# Side-chain substitutions in a minibinder against a YCII-related protein

The target is a bacterial YCII-related domain-containing protein.

Target sequence: MQFVVTAYDHTDPEAFNRRLENRQAHLEGIRAMAKEGTFISGGAILNDEGRMVGSTVHVEFENREALDLWLKSDPYVTGRVWNEIDVREIKLVNITT

Starting minibinder, 80 residues: GLSVEEVYSLLTNNDNFDSVERKKSKDGFPLFKVKIEVNENGPAYESLYIKYDPDEDKFYYSSPDAPDDEHELYRSLLER

The predicted pose of the binder on its target:
């Protein structure tokens, strides 16, 4: 099953320090998921000033329960970087040329 | 406190910053513009100003569009 996860960061004055603290562990987890085929694509959501205000990721898991286990353990969740998280099932098109 | 060259080395050696550019500051403190890559697939990045106050031995960050709105950036996070 494929999902889009859309997450917006906390906006308190310490939020960027928490993101910086957790970024390398988060990316390490994402790279491991990419090797397993569970991470498909993703990146930061930017505001009009080009500042990171959130993240969006396309993932593939066996089911929603497997996705929820990942979200519970992700350093951006456990480190309180992501505040608002939306999850939707999707079907990605494959466009390669 | 740290010299400007020591601050530059600290920032360029940090895995979070994809580029570091030295800038002039209003108060004469060491100032840098840094870029952080925001996706895996392209040259999209966030830009930030990082200023070092050698008297306080503290770092501050701000957005380039609001450079006077400074927030403390913890030194321990730069040394990781």
């Amino acid at each position: 099953m494929q999902f889009v996860v859309t997450a917006y960061d906390h906006t308190d004055p310490e939020a960027f320090n928490r993101r910086l603290e957790n970024r390398q562990a988060h990316l390490e987890g994402i790279r491991a998921m990419a090797k397993e085929g569970t991470f498909i694509s993703g990146g930061a959501i930017l505001n009009d000033e080009g500042r990171m205000v959130g993240s969006t990721v396309h993932v593939e898991f066996e089911n929603r329960e497997a996705l929820d286990l990942w979200l519970k353990s992700d350093p951006y969740v456990t480190g309180r970087v992501w505040n608002e998280i939306d999850v939707r099932e999707i079907k990605l098109v494959n466009i390669t040329t | 406190g740290l010299s400007v060259e020591e601050v530059y080395s600290l920032l360029t050696n940090n895995d979070n910053f994809d580029s570091v550019e030295r800038k002039k500051s209003k108060d004469g403190f060491p100032l840098f513009k840094v870029k952080i890559e925001v996706n895996e697939n392209g040259p999209a990045y966030e830009s930030l100003y990082i200023k070092y106050d050698p008297d306080e031995d503290k770092f501050y960050y701000s957005s380039p569009d609001a450079p006077d709105d400074e927030h403390e950036l913890y030194r321990s996070l730069l040394e990781r």

All the structures and outcomes described here come from computer models, and none has been checked by experiment.

1. Problem: Binder loop residue E40 rests against the target's F39. What does E40Y do to the starting design? Solution: Computed binding goes up, and this mutant becomes the current lead. The tyrosine touches target H26, L27, I30, F39, G42, G43 and V57, hydrogen-bonds to H26 and pairs its backbone with that of G42. An aromatic ring probably suits this largely nonpolar patch better than a carboxylate, which is costly to remove from water.

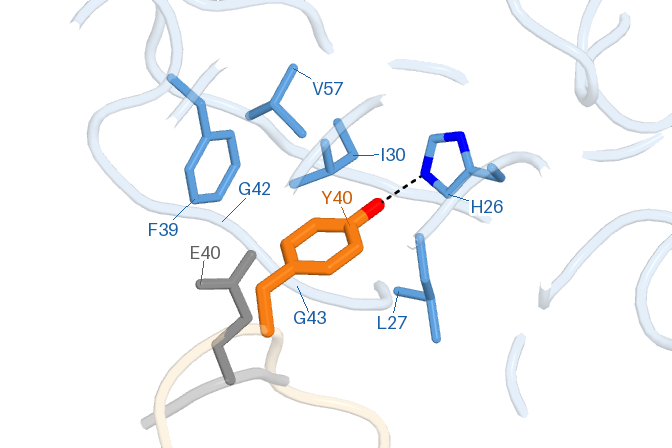
E40Y, with the old side chain in gray, the new one in orange and target residues including H26, I30 and F39 in blue. Each close-up shows one of several predicted models, with close polar atoms joined by dashes; the text counts only contacts that most of the models share.

2. Problem: L77, in the binder's second helix, touches target N17, L20 and E21. How does L77V fare? Solution: The substitution is predicted to be advantageous and is carried forward. Valine stays against N17 and L20 but no longer reaches E21. A compact nonpolar group may simply fit more comfortably against this target helix.

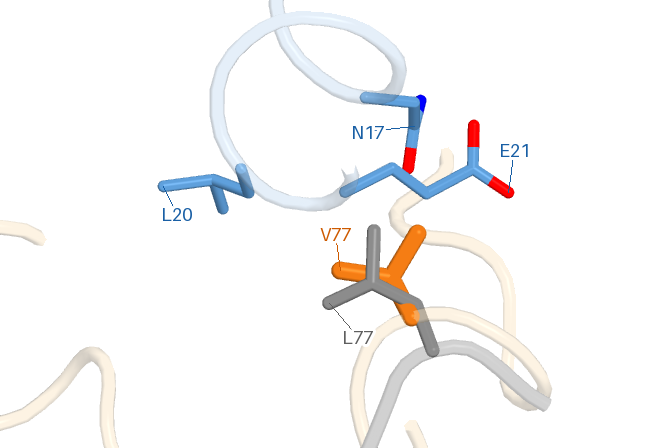
L77V beside target N17, L20 and E21.

3. Problem: The binder's V77 now sits against target N17 and L20. What happens with V77K? Solution: Computed binding drops sharply, so valine stays. Lysine keeps the N17 contact and forms a salt bridge with target E21, but it leaves L20. The new charge pair is apparently a poor exchange for nonpolar contact with that leucine.

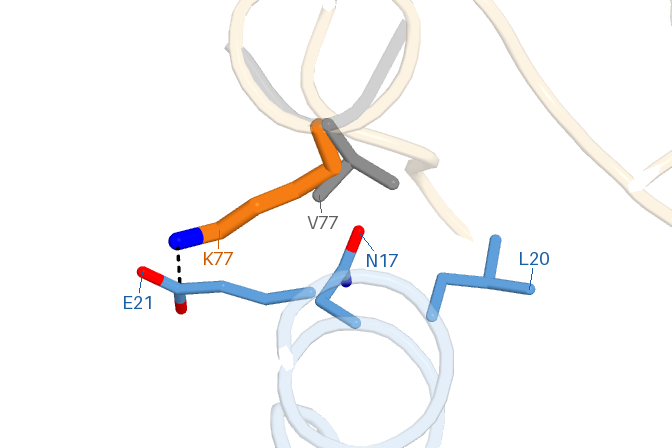
V77K with target N17, L20 and E21.

4. Problem: In the binder's loops, N41 grazes target F39, I40 and S41, S63 hydrogen-bonds to the backbone of target E49, and E72 bonds through its backbone to target N17. What do N41I, S63K and E72T do together? Solution: The combination is expected to hurt and is set aside. I41 remains peripheral, T72 keeps the backbone bond, and K63 moves from E49 to target R51. Binder D65 gains a salt bridge with R51, while binder E46 loses its R51 contact and its bond to target M52. Placing lysine beside arginine may be unfavorable, but no single substitution can be blamed.

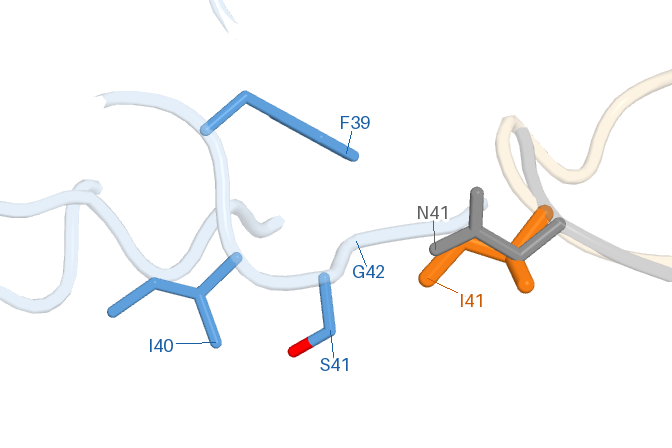
N41I near target F39, I40, S41 and G42.

5. Problem: Binder loop residue D15 lies against target Q24 and bonds to it through the backbone. What is the effect of D15Y? Solution: It is predicted to weaken binding, and D15 is retained. Tyrosine turns to target L20, touching it and hydrogen-bonding to its backbone. Next door, binder N16 loses its own L20 contacts and a hydrogen bond to target R23, suggesting that the bulky ring displaces a useful neighbor.

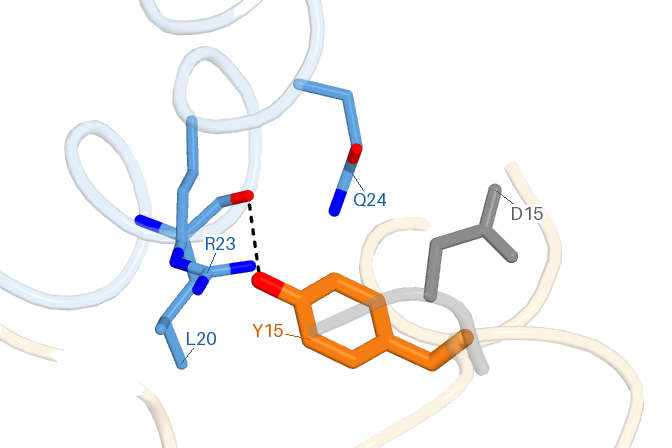
D15Y with target L20, R23 and Q24.

6. Problem: Binder D15 has target Q24 as its partner. Does D15S change anything? Solution: Serine is predicted to be tolerated, with no clear gain, so the current lead stands. It preserves both the contact and the backbone hydrogen bond with Q24. The aspartate's negative charge therefore seems dispensable.

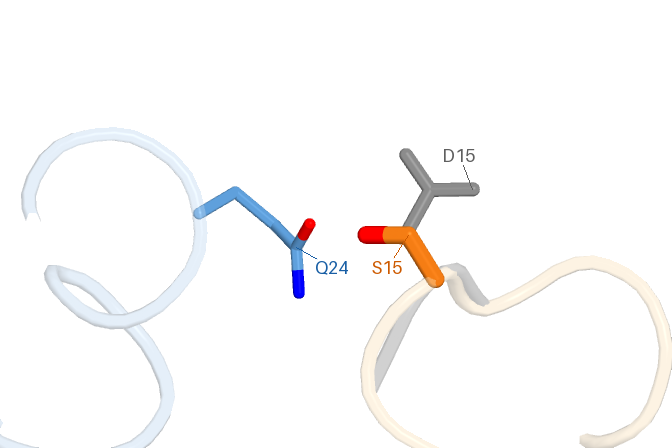
D15S next to target Q24.

7. Problem: Binder D15 touches target Q24, E46 in the binder's third strand touches target R51 and M52, and binder loop residue Y74 hydrogen-bonds to target E14 and N17. How does a mutant with D15Y, E46W and Y74H compare? Solution: Computed binding goes down, and none of the three is kept. Y15 and H74 preserve the old contacts. W46 adds target F16 and shifts a hydrogen bond from the backbone of M52 to that of G50, while binder V38 loses touch with M52. D15Y was unfavorable alone and may contribute, although it sits differently here.

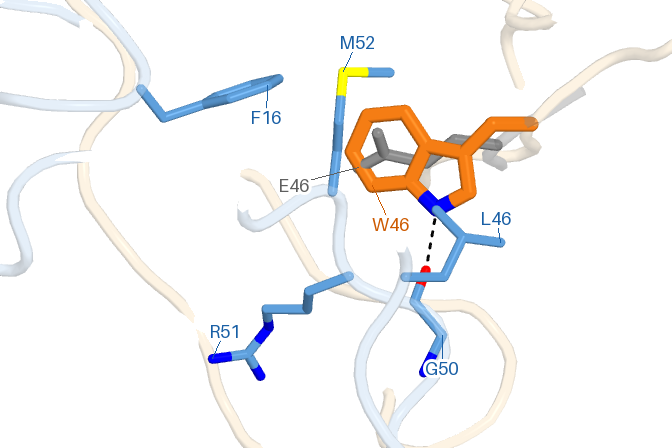
E46W among target F16, G50, R51 and M52.

8. Problem: In the current lead, binder loop residue L73 only brushes target N17 and L20. What follows from L73S? Solution: The substitution is predicted to be very damaging, and leucine stays. Serine makes a hydrogen bond to N17, but binder Y74 loses its backbone bond to that residue and binder V77 loses contact with it too. Leucine may hold this stretch of the binder in shape, a role that its sparse target contacts would not reveal.

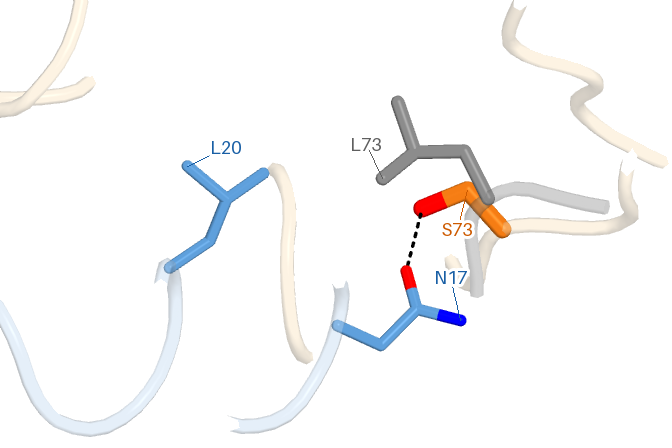
L73S beside target N17 and L20.

9. Problem: Binder loop residue N16 hydrogen-bonds to target L20 and R23, binder S63 bonds to target E49, and binder V77 touches target N17 and L20. What comes of combining N16H, S63Y and V77Q? Solution: This mutant is predicted to weaken binding and is dropped. H16 keeps the backbone bond to R23 but lacks the asparagine's side-chain bonds. Y63 moves to target R51, and Q77 trades N17 for hydrogen bonds with target E21. The new interactions probably fail to repay those lost, though the three effects cannot be separated.

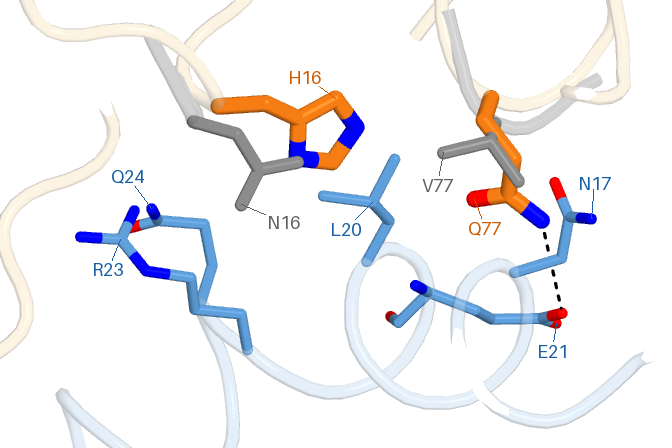
V77Q and N16H with target N17, L20, E21, R23 and Q24.

10. Problem: Binder Y74 lies against target E14 and N17 and hydrogen-bonds to both. How does the design respond to Y74N? Solution: Computed binding holds about level, and the current lead keeps its tyrosine. Asparagine maintains both bonds while giving up the packing against E14, and binder S76 gains a bond to target E21. The polar contacts may matter more here than the ring.

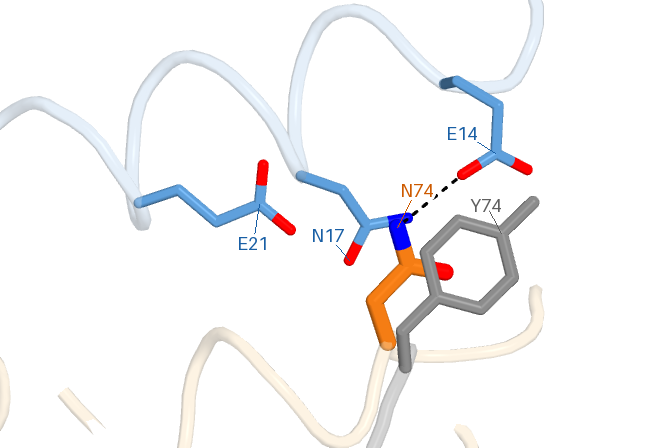
Y74N near target E14, N17 and E21.

11. Problem: Binder D15 offers target Q24 both packing and a backbone hydrogen bond. What does D15A do? Solution: It is expected neither to help nor to hurt, and is not adopted. Alanine still touches Q24, though the hydrogen bond disappears, and elsewhere binder R80 forms a salt bridge with target E21. As with serine, little seems to depend on the carboxylate.

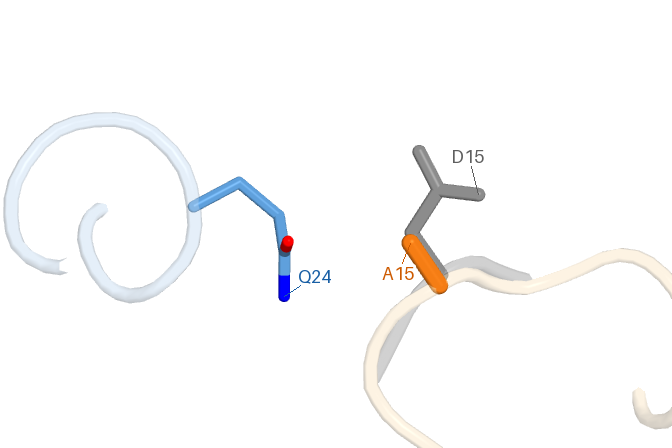
D15A beside target Q24.

12. Problem: L48, in the binder's third strand, leans on target F16. What is the result of L48P? Solution: Computed binding falls, so leucine remains. Proline makes no lasting contact with the target, and a salt bridge gained between binder R80 and target E21 does not compensate. The likely cost is lost nonpolar cover for F16. Proline also lacks a backbone NH and may distort the strand.

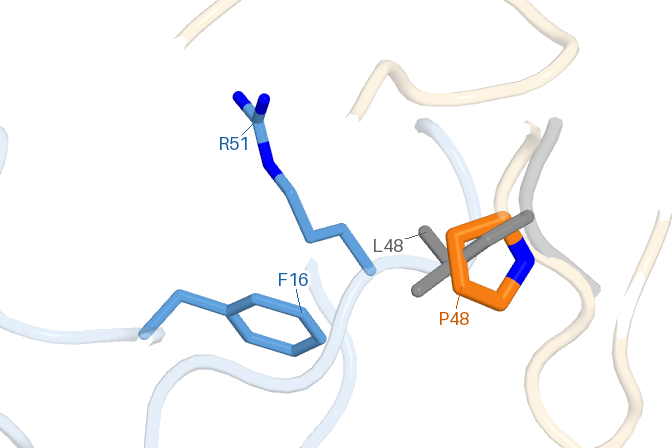
L48P with target F16 and R51.

13. Problem: Binder loop residue D65 makes only glancing contact with target D48 and E49. What does reversing its charge with D65K bring? Solution: The substitution is predicted to strengthen binding and joins the current lead. Lysine settles against E49. No salt bridge appears, but replacing a negative charge with a positive one beside two acidic residues plausibly turns repulsion into attraction.

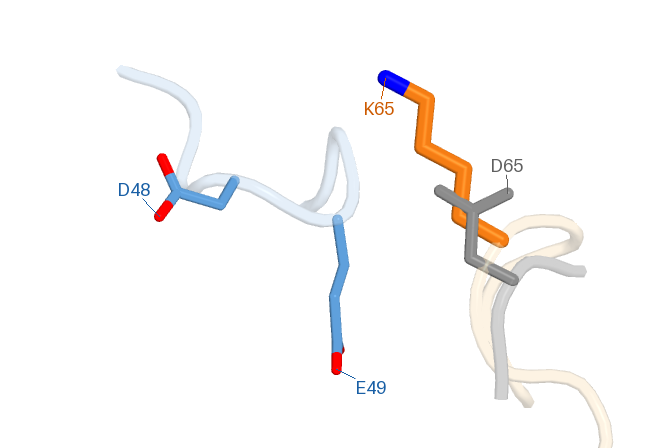
D65K beside target D48 and E49.

14. Problem: Binder E46 now touches target G50 and R51 and hydrogen-bonds to the backbone of M52. Where does E46N leave the design? Solution: Computed binding is essentially unchanged, and glutamate is retained. The shorter asparagine bonds to the backbone of G50 instead, while binder N41 picks up contacts with target I40 and S41. These gains may offset the losses, or the glutamate may contribute little.

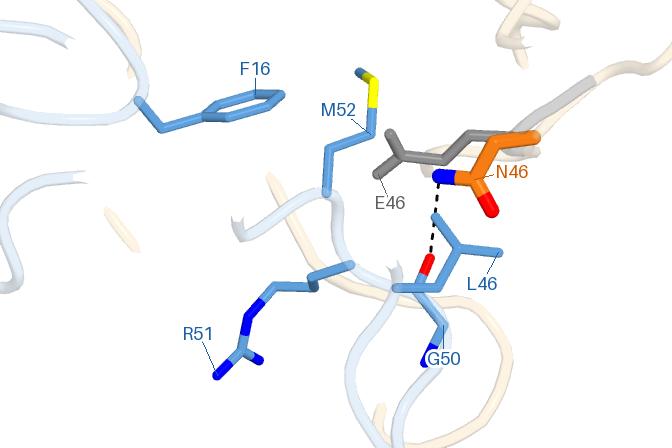
E46N among target F16, G50, R51 and M52.

15. Problem: In the binder's loops, V38 pairs with the backbone of target A44 and touches L46 and M52, Y40 covers the patch around target I30 and F39, and A66 touches target E49. What do V38A, Y40W and A66K do together? Solution: The set is expected to help, and all three enter the current lead. A38 keeps the A44 backbone bond and the L46 contact. W40 lies against target I30, R31 and F39, losing the bond to H26 but preserving the one to G42. K66 forms a salt bridge with E49, and binder D69 no longer sits close to that like charge. Better charge matching is a plausible contributor, but the credit belongs to the group.

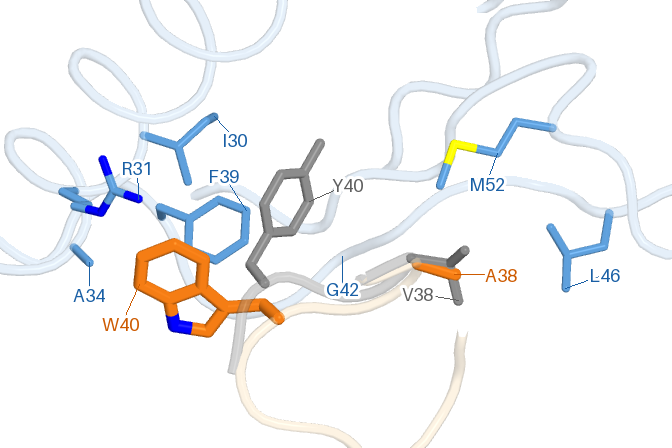
Y40W and V38A with target residues including I30, R31, F39, G42 and L46.

16. Problem: Binder D15 still rests on target Q24. Does lengthening it with D15E make a difference? Solution: The substitution is predicted to be neutral, so aspartate stays. Glutamate reproduces the same contact and backbone hydrogen bond, and its extra reach appears to find no new partner.

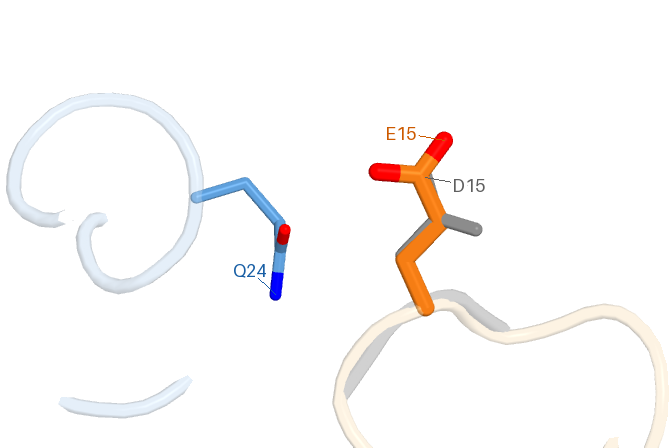
D15E next to target Q24.

17. Problem: E37, in the binder's second strand, bonds through its backbone to target R23. Binder A38 pairs with target A44 and touches L46, and binder Y74 bonds to target E14 and N17. How do E37Q, A38W and Y74N fare together? Solution: Computed binding goes down steeply, and the current lead is unchanged. Q37 and N74 keep their predecessors' hydrogen bonds. W38 spreads over target G43, A44, L46 and M52 but loses the backbone pairing, and binder E46 loses its salt bridge with target R51. Since Y74N alone was tolerated in an earlier lead, crowding by tryptophan is the main suspect, though no mutant isolates it.

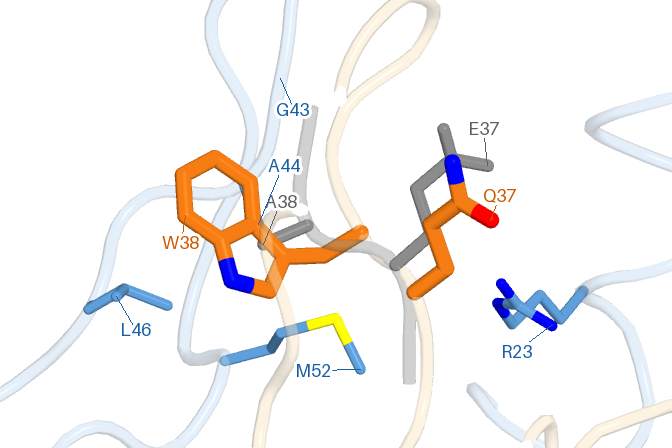
A38W and E37Q with target R23, G43, A44, L46 and M52.

The best design overall is mutant 15, which differs from the start by V38A, E40W, D65K, A66K and L77V. Its predicted binding is far better than that of the starting design, and its interface is modelled with confidence.

Final sequence: GLSVEEVYSLLTNNDNFDSVERKKSKDGFPLFKVKIEANWNGPAYESLYIKYDPDEDKFYYSSPKKPDDEHELYRSVLER

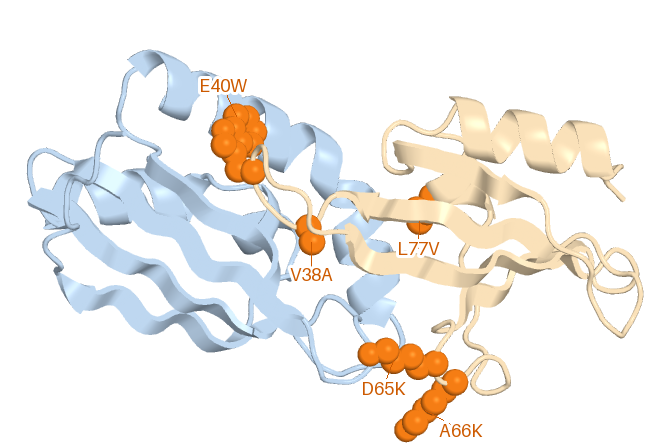
The final complex, with the target in pale blue, the binder in pale orange and side chains that differ from the start as orange spheres.

What does this target want from a binder? The predictions favor an aromatic residue at binder position 40, against target I30 and F39. Tyrosine is advantageous alone, and tryptophan as part of a combination. Backbone hydrogen bonds from binder positions 37, 38 and 40 to target R23, A44 and G42 appear to anchor this segment, with a small side chain at 38 preserving the pairing. Near the target's acidic D48 and E49, the models prefer lysine at binder position 65, and the best design adds another at 66.

Along the target helix, the predictions favor nonpolar binder side chains: valine at 77 against target L20, leucine at 48 against target F16, and leucine at 73, probably for structural support. Binder N16 supplies hydrogen bonds to target L20, R23 and Q24 that look worth preserving. Other binder positions are more forgiving, as 15 accepts serine, alanine or glutamate, and 46 and 74 each accept asparagine.

The models argue against tyrosine at binder position 15, proline at 48, serine at 73, lysine at 77 and, less certainly, tryptophan at 38. Across these mutants, a new hydrogen bond or salt bridge often fails to raise computed binding when it comes at the expense of existing packing or a neighbor's contacts.